Student: The target is a DUF2267 domain-containing protein from Halogranum: MNYDEFVRTVQAQSDLQTESAVAAAAESILSVLGERLSHGQAEDLAAGLPDNLAAAVTQSDGNADEFDADEFIERVRRREEEHAELDGNDAATHVRSVLVGLTESTDDDRWDDTLAQLPEDFQRLYEA

The starting nanobody is: EVQLVESGGGLVQAGGSLRLSCVASGIDISYYIHAWYRQPPGNERDWVATILKRKTLYADSVKGRFTVSRDNAKNTLYLQMNSLEPEDTATYYCWDFTYSIWGQGTLVTVSS

Modelled complex:
């Protein structure tokens, strides 16, 4: 993954102005994604990510929770409220920006395979 | 300026086929990821298909009937729609992930 390209893509798509704000948003979003994925799916995705994002997506030790795109955004909002650099009211924009960044900045099939395994409702996150 | 322009919509009988086009300007579609969405009359916009770098994803309702392709020389994305059903009646939109822009839409009406 080209991490600098990822940061630039997220900044261009959102109001996140610093690399640390982008990292905090991306970590929150990948942590929630890890709650939705099985352990095996999360480990497969993590192998193609930088260390901080890999740690975030594998953070959950539980079974894959079943929830939709609206609950995904709500879980991200709650996590962002715990970070001084983030505004949870912008969670939907942050989700879209990070997902676009993952889609454009990963150079293997891991993200594409992960997206293909999510419910199709999750495609709405790209246009939010 | 980046623009997407859909065309090829029209009236078709159930069981028929139609090919939609999305012509891009200001971007090179070979480097970017795109999707098709549709909005049935009086309803929310629904996801149809996404072209990723190495894979194409389809909504379950269109799998096996719809195929996305691109012609890089014409900077055009296609949606081939076969075995059309009245439930496929909608305005069809092209979406670009990078610039977060929609086309104007093209209306498809499937009569029974």
């Amino acid at each position: 993954m080209n991490y600098d390209e990822f940061v630039r893509t997220v900044q261009a798509q959102s109001d996140l102005q610093t690399e640390s704000a982008v990292a905090a948003a991306a970590e929150s979003i990948l942590s929630v994604l890890g709650e939705r994925l099985s352990h095996g799916q999360a480990e497969d995705l993590a192998a193609g990510l930088p260390d901080n994002l890999a740690a975030a997506v594998t953070q959950s030790d539980g079974n894959a929770d079943e929830f939709d795109a609206d609950e995904f955004i709500e879980r991200v909002r709650r996590r962002e409220e715990e970070h001084a650099e983030l505004d949870g009211n912008d969670a939907a924009t942050h989700v879209r920006s990070v997902l676009v960044g993952l889609t454009e900045s990963t150079d293997d099939d891991r993200w594409d395979d992960t997206l293909a395994q999510l419910p199709e409702d999750f495609q709405r996150l790209y246009e939010a | 300026e980046v623009q997407l322009v859909e065309s090829g919509g029209g009236l078709v009988q159930a069981g028929g086929s139609l090919r939609l086009s999305c012509v891009a300007s200001g971007i090179d579609i070979s480097y970017y990821i795109h999707a098709w969405y549709r909005q049935p009359p009086g309803n929310e916009r629904d996801w149809v298909a996404t072209i990723l770098k190495r894979k194409t994803l389809y909504a379950d309702s269109v799998k096996g009937r719809f195929t996305v392709s691109r012609d890089n020389a014409k900077n055009t994305l296609y949606l081939q729609m076969n075995s059309l059903e009245p439930e496929d009646t909608a305005t069809y939109y092209c979406w670009d992930f990078t610039y977060s822009i929609w086309g104007q839409g093209t209306l498809v009406t499937v009569s029974s």

How does it sit on the target?

Tutor: Every structure and outcome here comes from computer prediction, with no lab measurement. Numbering runs sequentially along each chain, not by an antibody scheme.

The nanobody covers a mostly helical, acidic surface. In CDR2, Leu52 rests against target Asp112 and Leu115, and Leu57 against target Leu115 and Ala116. Binder Lys53 hydrogen-bonds to the target backbone, while Arg54 and Lys55 form salt bridges with target Asp109 and Asp113. Ile33 in CDR1 meets target Thr103. In CDR3, Trp95 and Phe97 lie against target Glu127 and Tyr126, and Thr98 and Ser100 add hydrogen bonds. Framework residues reach target Glu120, Gln123 and Glu127.

Student: Round 1 mutates the binder with L52Y. Is it an upgrade?

Tutor: No, a predicted downgrade. Leucine fits against target Asp112 and Leu115, whereas the tyrosine variant cannot be placed reliably. A large, rigid ring may be too much for that space. The starting design remains the current lead.

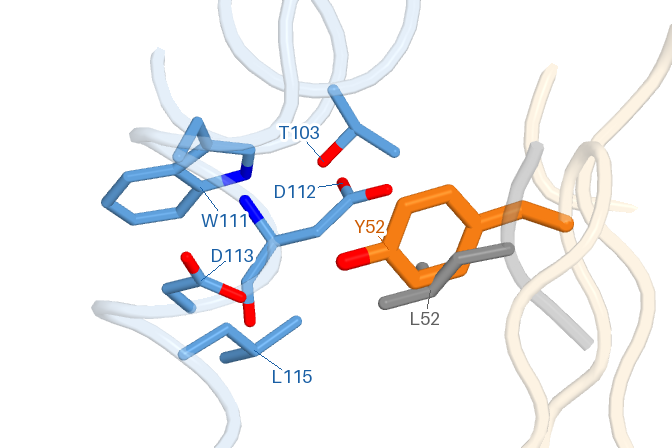
L52Y is overlaid near target Asp112 and Leu115, with the old side chain gray, the new one orange and target residues blue. Dashes in these pictures mark polar contacts in a single prediction; a bond that most other predictions lack is treated as absent in the text.

Student: What does F97I do to the interaction in round 2?

Tutor: It is predicted to tighten it. Like phenylalanine, isoleucine lies against target Tyr126, and its backbone now hydrogen-bonds to target Arg96. Binder Trp95 also reaches that tyrosine, although binder Ser100 and Trp102 each lose a contact. The smaller hydrophobic side chain may let CDR3 settle more comfortably. This becomes the current lead.

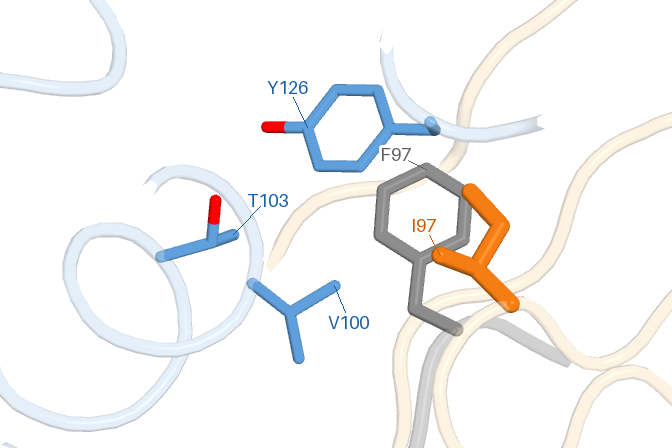
F97I is shown with target Val100, Thr103 and Tyr126.

Student: In round 3, is I33M enhancing, neutral or detrimental for affinity?

Tutor: Neutral, as modelled. Methionine rests on target Thr103 just as isoleucine does, so its longer, more flexible chain finds no additional partner. The current lead keeps Ile33.

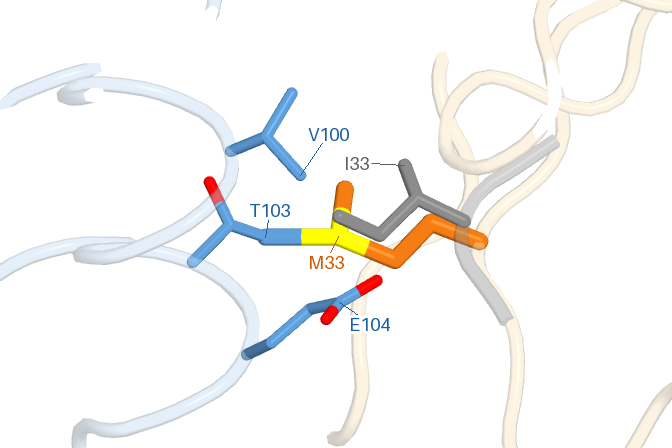
I33M appears beside target Val100, Thr103 and Glu104.

Student: Rate W95T in round 4: helps, hurts or neutral?

Tutor: The prediction is neutral. Tryptophan covers target Tyr126 and Glu127, while the short threonine makes no lasting contact. Binder Tyr37 moves its hydrogen bond from target Glu127 to the Gln123 backbone. The contacts don't explain why losing the ring costs so little. Trp95 stays.

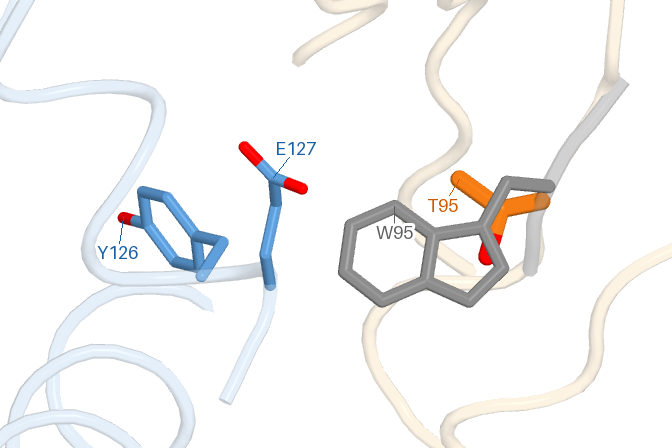
W95T is drawn with target Tyr126 and Glu127.

Student: Round 5 puts L52Y on the design carrying F97I. How does binding change?

Tutor: Predicted binding erodes sharply. In place of leucine's fit against target Asp112 and Leu115, there is again no dependable arrangement. Failure in both backgrounds suggests a local problem, probably size or shape. Leu52 is retained.

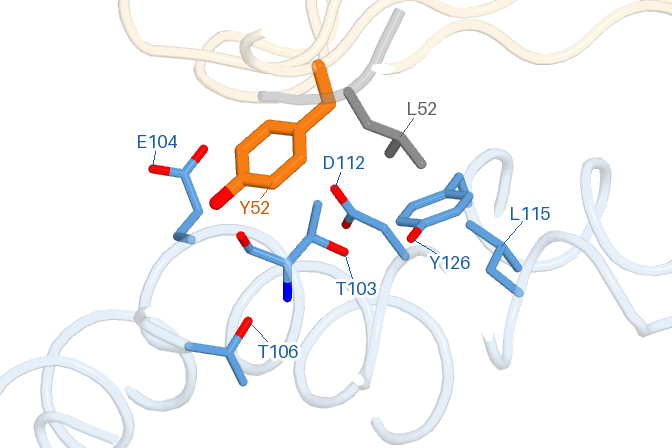
An overlay shows L52Y among target Thr103, Asp112, Leu115 and Tyr126.

Student: Would ordering W95Y, from round 6, give me a better binder than I have now?

Tutor: Yes, a better one is expected. Tyrosine preserves the ring contacts with target Tyr126 and Glu127 and adds hydrogen bonds to the backbone of target Tyr126 and Ala128. Its hydroxyl plausibly helps by holding the end of the target chain. Nearby, binder Ser100 takes over from Ile97 in bonding to target Arg96. W95Y joins F97I in the current lead.

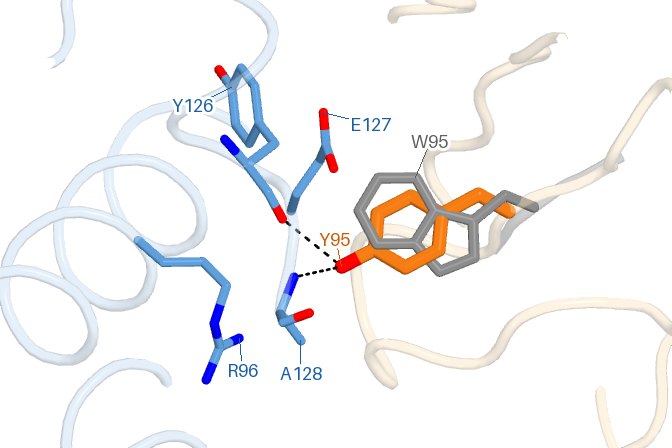
W95Y is shown with target Arg96, Tyr126, Glu127 and Ala128.

Student: Is K53R an upgrade in round 7?

Tutor: No, a large computed downgrade. Lysine lies along target Glu104 and bonds to its backbone. Arginine forms a salt bridge with target Glu5 and holds Glu104 through its own backbone. The nanobody shifts, and its Tyr95 and Ser100 lose bonds to target Ala128 and Arg96. In this background, the new charge pair seems to come at the expense of the wider fit. The mutation is set aside.

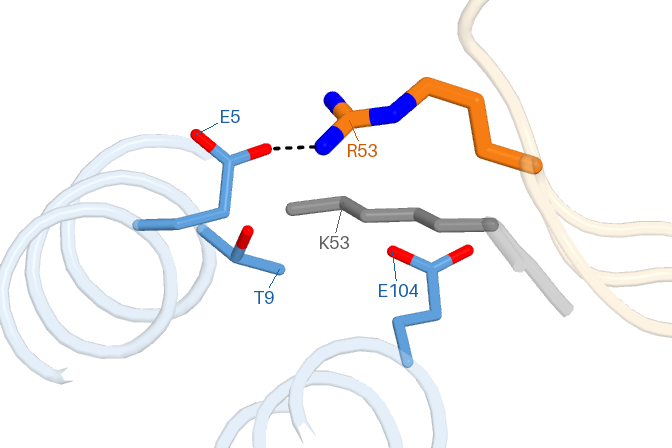
K53R is overlaid near target Glu5, Thr9 and Glu104.

Student: Say what L57E does to the interaction in round 8.

Tutor: It greatly loosens the modelled interaction. Leucine covers the nonpolar target residues Leu115 and Ala116, and with glutamate no convincing complex emerges. Burying a carboxylate there is probably costly, especially with acidic target residues nearby. Leu57 stays.

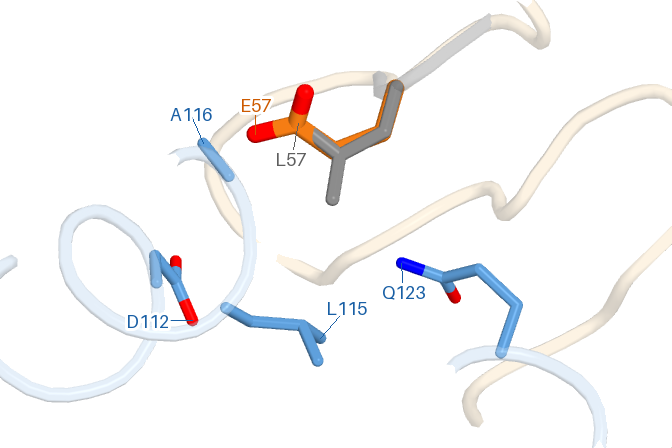
An overlay places L57E beside target Asp112, Leu115 and Ala116.

Student: How would you classify the effect of T98K on affinity in round 9?

Tutor: Neutral, by prediction. Threonine's hydrogen bond to target Glu104 gives way to lysine resting against that residue, with no salt bridge despite the opposite charges. The binder's backbone bond to target Gln13 survives, which may explain the tolerance. The current lead is unchanged.

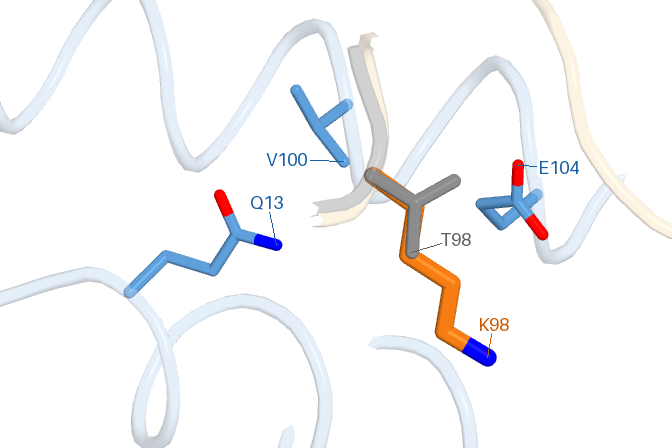
T98K appears with target Gln13, Val100 and Glu104.

Student: Does S100D help, hurt or make no difference in round 10?

Tutor: It hurts badly in the prediction. Serine hydrogen-bonds to target Arg96, and aspartate might seem a natural partner for that arginine. Instead, the nanobody sits differently, with Asp100 against target Arg8. Extra negative charge may be unwelcome on such an acidic target, even beside a basic residue. The mutation is dropped.

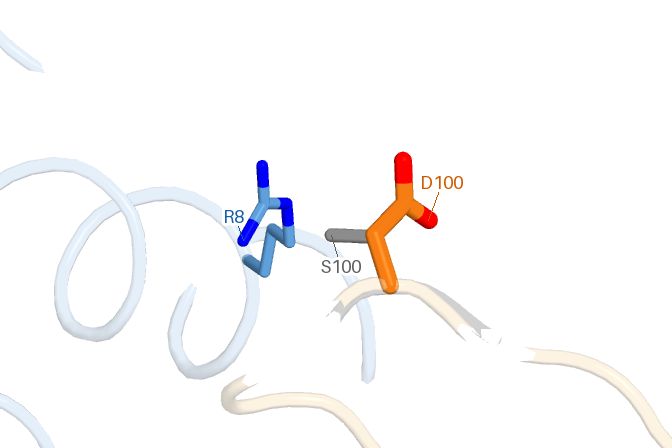
S100D is overlaid next to target Arg8.

Student: Explain briefly how L57A changes binding in round 11.

Tutor: It severely erodes computed binding. Alanine's methyl group offers far less than leucine to target Leu115 and Ala116, and the variant has no trustworthy placement. Since alanine adds no charge, losing hydrophobic bulk seems damaging in itself. The current lead keeps leucine.

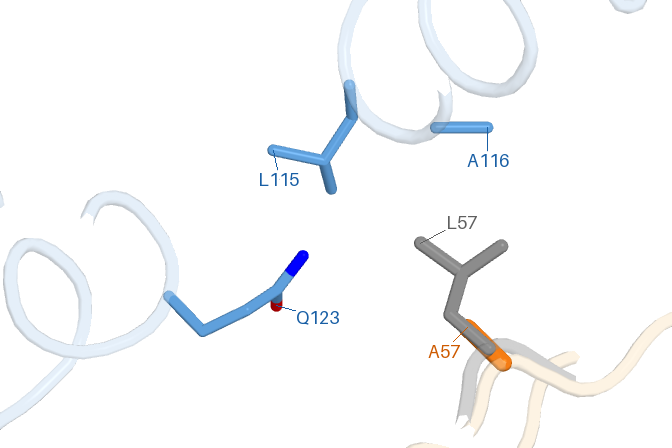
An overlay shows L57A with target Leu115, Ala116 and Gln123.

Student: Would A59K, in round 12, be a better binder to order?

Tutor: No, it is predicted to be equivalent. Alanine only grazes target Glu120, and lysine forms a salt bridge with it. However, binder Tyr37 loses its bond to target Gln123, and binder Tyr95 no longer leans on target Tyr126. Those losses may offset the bridge, or water may weaken it. Ala59 stays.

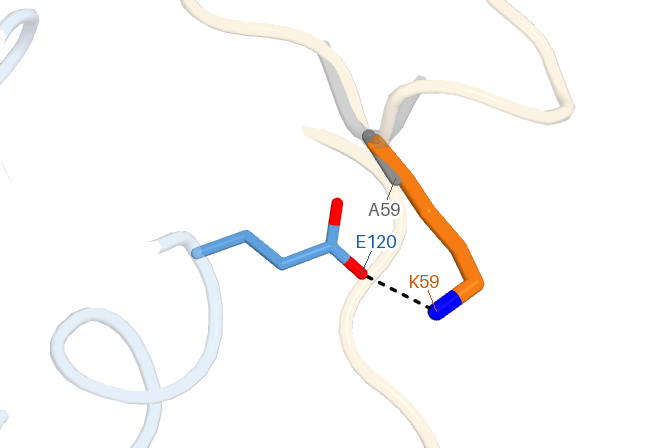
A59K is drawn beside target Glu120.

Student: Is L57N an upgrade in round 13?

Tutor: No, a steep predicted downgrade. Asparagine is close to leucine in size but polar, and the fit over target Leu115 and Ala116 gives way to an uncertain placement. Together with glutamate and alanine, it suggests this spot needs both bulk and nonpolar character. Leu57 is kept.

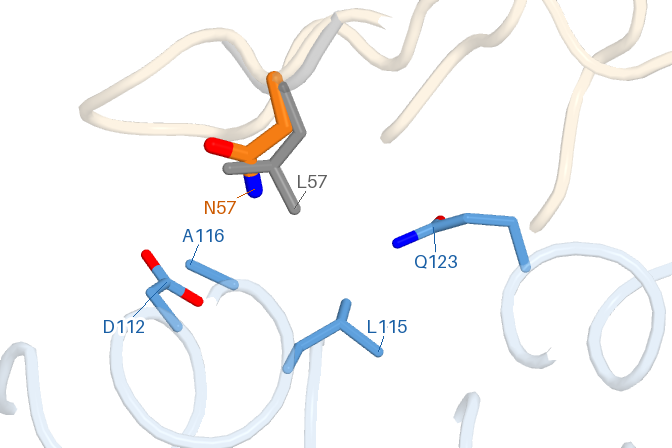
L57N is overlaid near target Leu115, Ala116 and Gln123.

Student: What does I33L/K53R/L57K/Y95L do to the interaction in round 14?

Tutor: The predicted interaction becomes much looser. In the current lead these positions touch target Thr103, Glu104, the Leu115 patch and the Tyr126 region, respectively, but the variant is too uncertain for new contacts to be read. L57K is a reasonable suspect because it puts charge on a nonpolar patch, and K53R alone already harms this background. Blame cannot be apportioned, and the set is discarded.

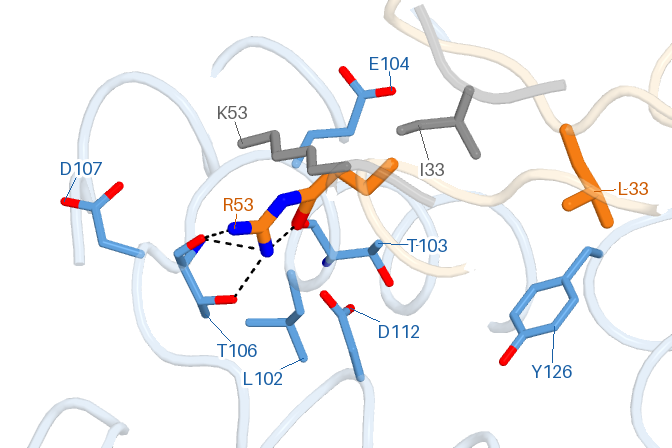
K53R and I33L are shown with target Thr103, Glu104, Thr106 and Asp112.

Student: How do you rate I33L/R54T/Y95W/S100N in round 15?

Tutor: It helps, according to the prediction. Binder Leu33 keeps the contact with target Thr103 and also reaches Tyr126. Binder position 54 gives up arginine's salt bridge to target Asp109 and its bond to the Asp107 backbone. Threonine instead rests on Asp109 and hydrogen-bonds to target Asp112 through both side chain and backbone, and the backbone of binder Lys53 also engages Asp112.

Meanwhile, binder Trp95 keeps the ring contacts but loses tyrosine's hydrogen bonds, and Asn100 merely brushes target Arg96, to which serine is bonded in the previous lead. The new bonds around Asp112 may outweigh those losses, but no single mutation can take the credit. All four enter the current lead.

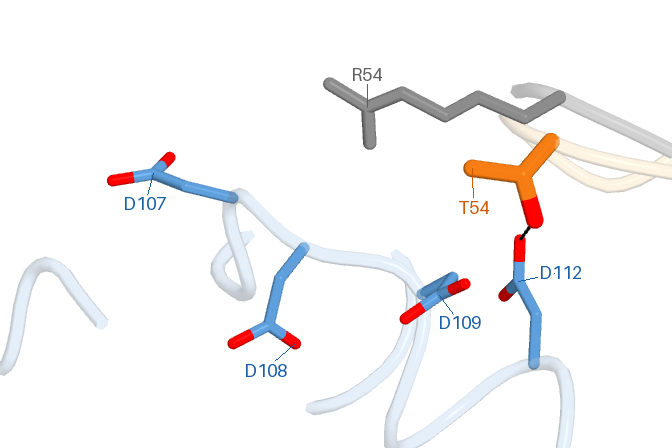
R54T appears with target Asp107, Asp108, Asp109 and Asp112.

Student: How does N100D change binding in round 16?

Tutor: It is expected to erode binding heavily. Asparagine has only a light touch on target Arg96, yet with aspartate the whole complex becomes uncertain. The two are nearly the same shape, so charge is the likely cause, in agreement with S100D. Asn100 stays.

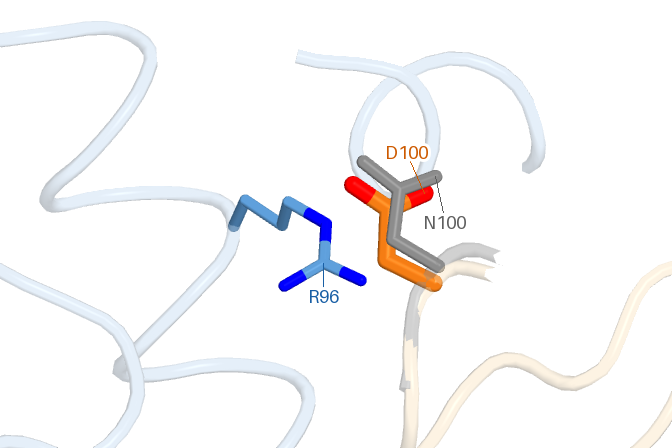
N100D is overlaid beside target Arg96.

Student: Would ordering L33A/K53R, from round 17, give me a better binder?

Tutor: Yes, a better binder is predicted. Alanine gives up leucine's contact with target Tyr126 and only skims Thr103. Arginine drops lysine's contacts with target Glu104 and Asp112, keeps the bond to the Thr106 backbone and adds one to the Asp108 backbone. Binder Thr98 gains a backbone bond to target Arg96.

Compare round 7, where K53R alone does badly. A smaller neighbor at binder position 33, or the threonine now at 54, may let arginine reach the target loop, though neither idea is tested separately. Both mutations join the current lead.

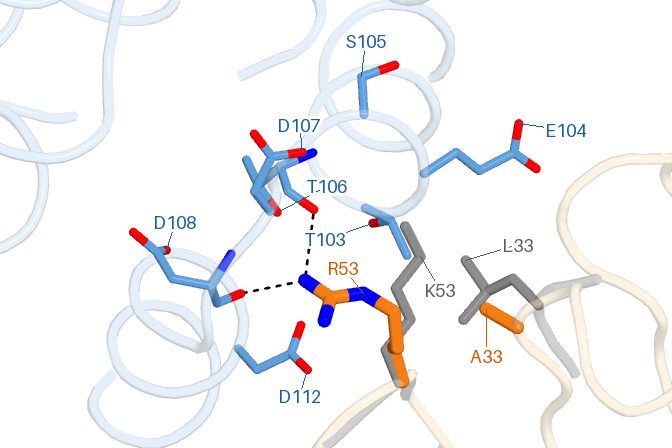
K53R and L33A are drawn with target Thr103, Glu104, Thr106 and Asp108.

Student: In round 18, what would ordering T98K on this lead give me?

Tutor: An equivalent binder, as computed. The residue's backbone bonds to target Gln13 and Arg96 persist, and lysine still lies against Glu104, losing only threonine's hydrogen bond to it. Again the backbone appears to matter more than the side chain. Thr98 stays.

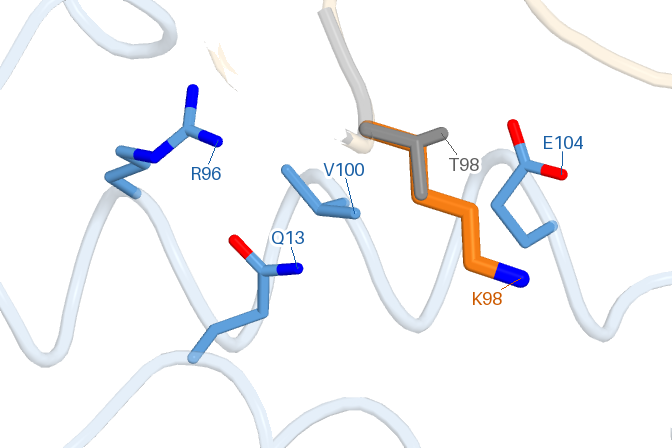
T98K is shown among target Gln13, Arg96, Val100 and Glu104.

Student: Which design is best overall?

Tutor: The one from round 17, which carries I33A/K53R/R54T/F97I/S100N relative to the start. It is predicted to be far better than the starting design, with a confidently modelled interface.

Its sequence is: EVQLVESGGGLVQAGGSLRLSCVASGIDISYYAHAWYRQPPGNERDWVATILRTKTLYADSVKGRFTVSRDNAKNTLYLQMNSLEPEDTATYYCWDITYNIWGQGTLVTVSS

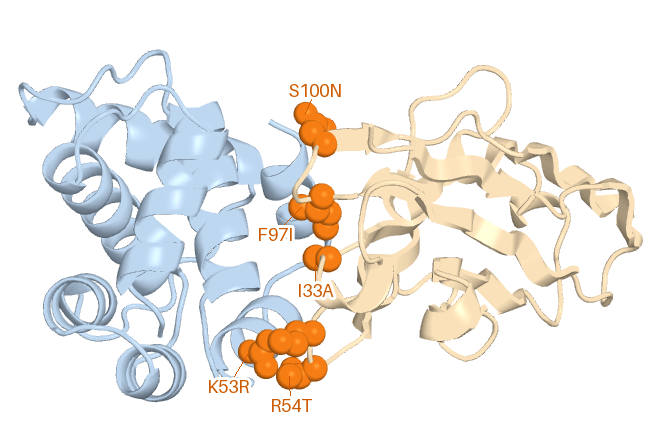
The whole final complex shows the target in pale blue and the binder in pale orange, with side chains that differ from the start as orange spheres.

Student: What does this target want from a binder?

Tutor: The predictions favor leucines at binder positions 52 and 57, around target Leu115, bordered by polar residues: Arg53 bonding to the target's loop backbone, Thr54 to target Asp112 and Lys55 to target Asp113. Arg53 is favored only in the design that also has Ala33 and Thr54. Framework Tyr37, Trp47 and Asp60 extend the interface over target Glu127, Gln123 and Glu120.

In CDR3, they favor isoleucine over phenylalanine at 97, against target Tyr126. At binder position 95, tyrosine beats tryptophan in the one direct comparison, although the best design has tryptophan. Position 98 accepts threonine or lysine, and 100 suits a neutral polar residue such as serine or asparagine.

The predictions argue against tyrosine at 52, a small, polar or charged residue at 57, and aspartate at 100. They also show no gain from adding a salt bridge to this acidic target when other contacts are lost along the way.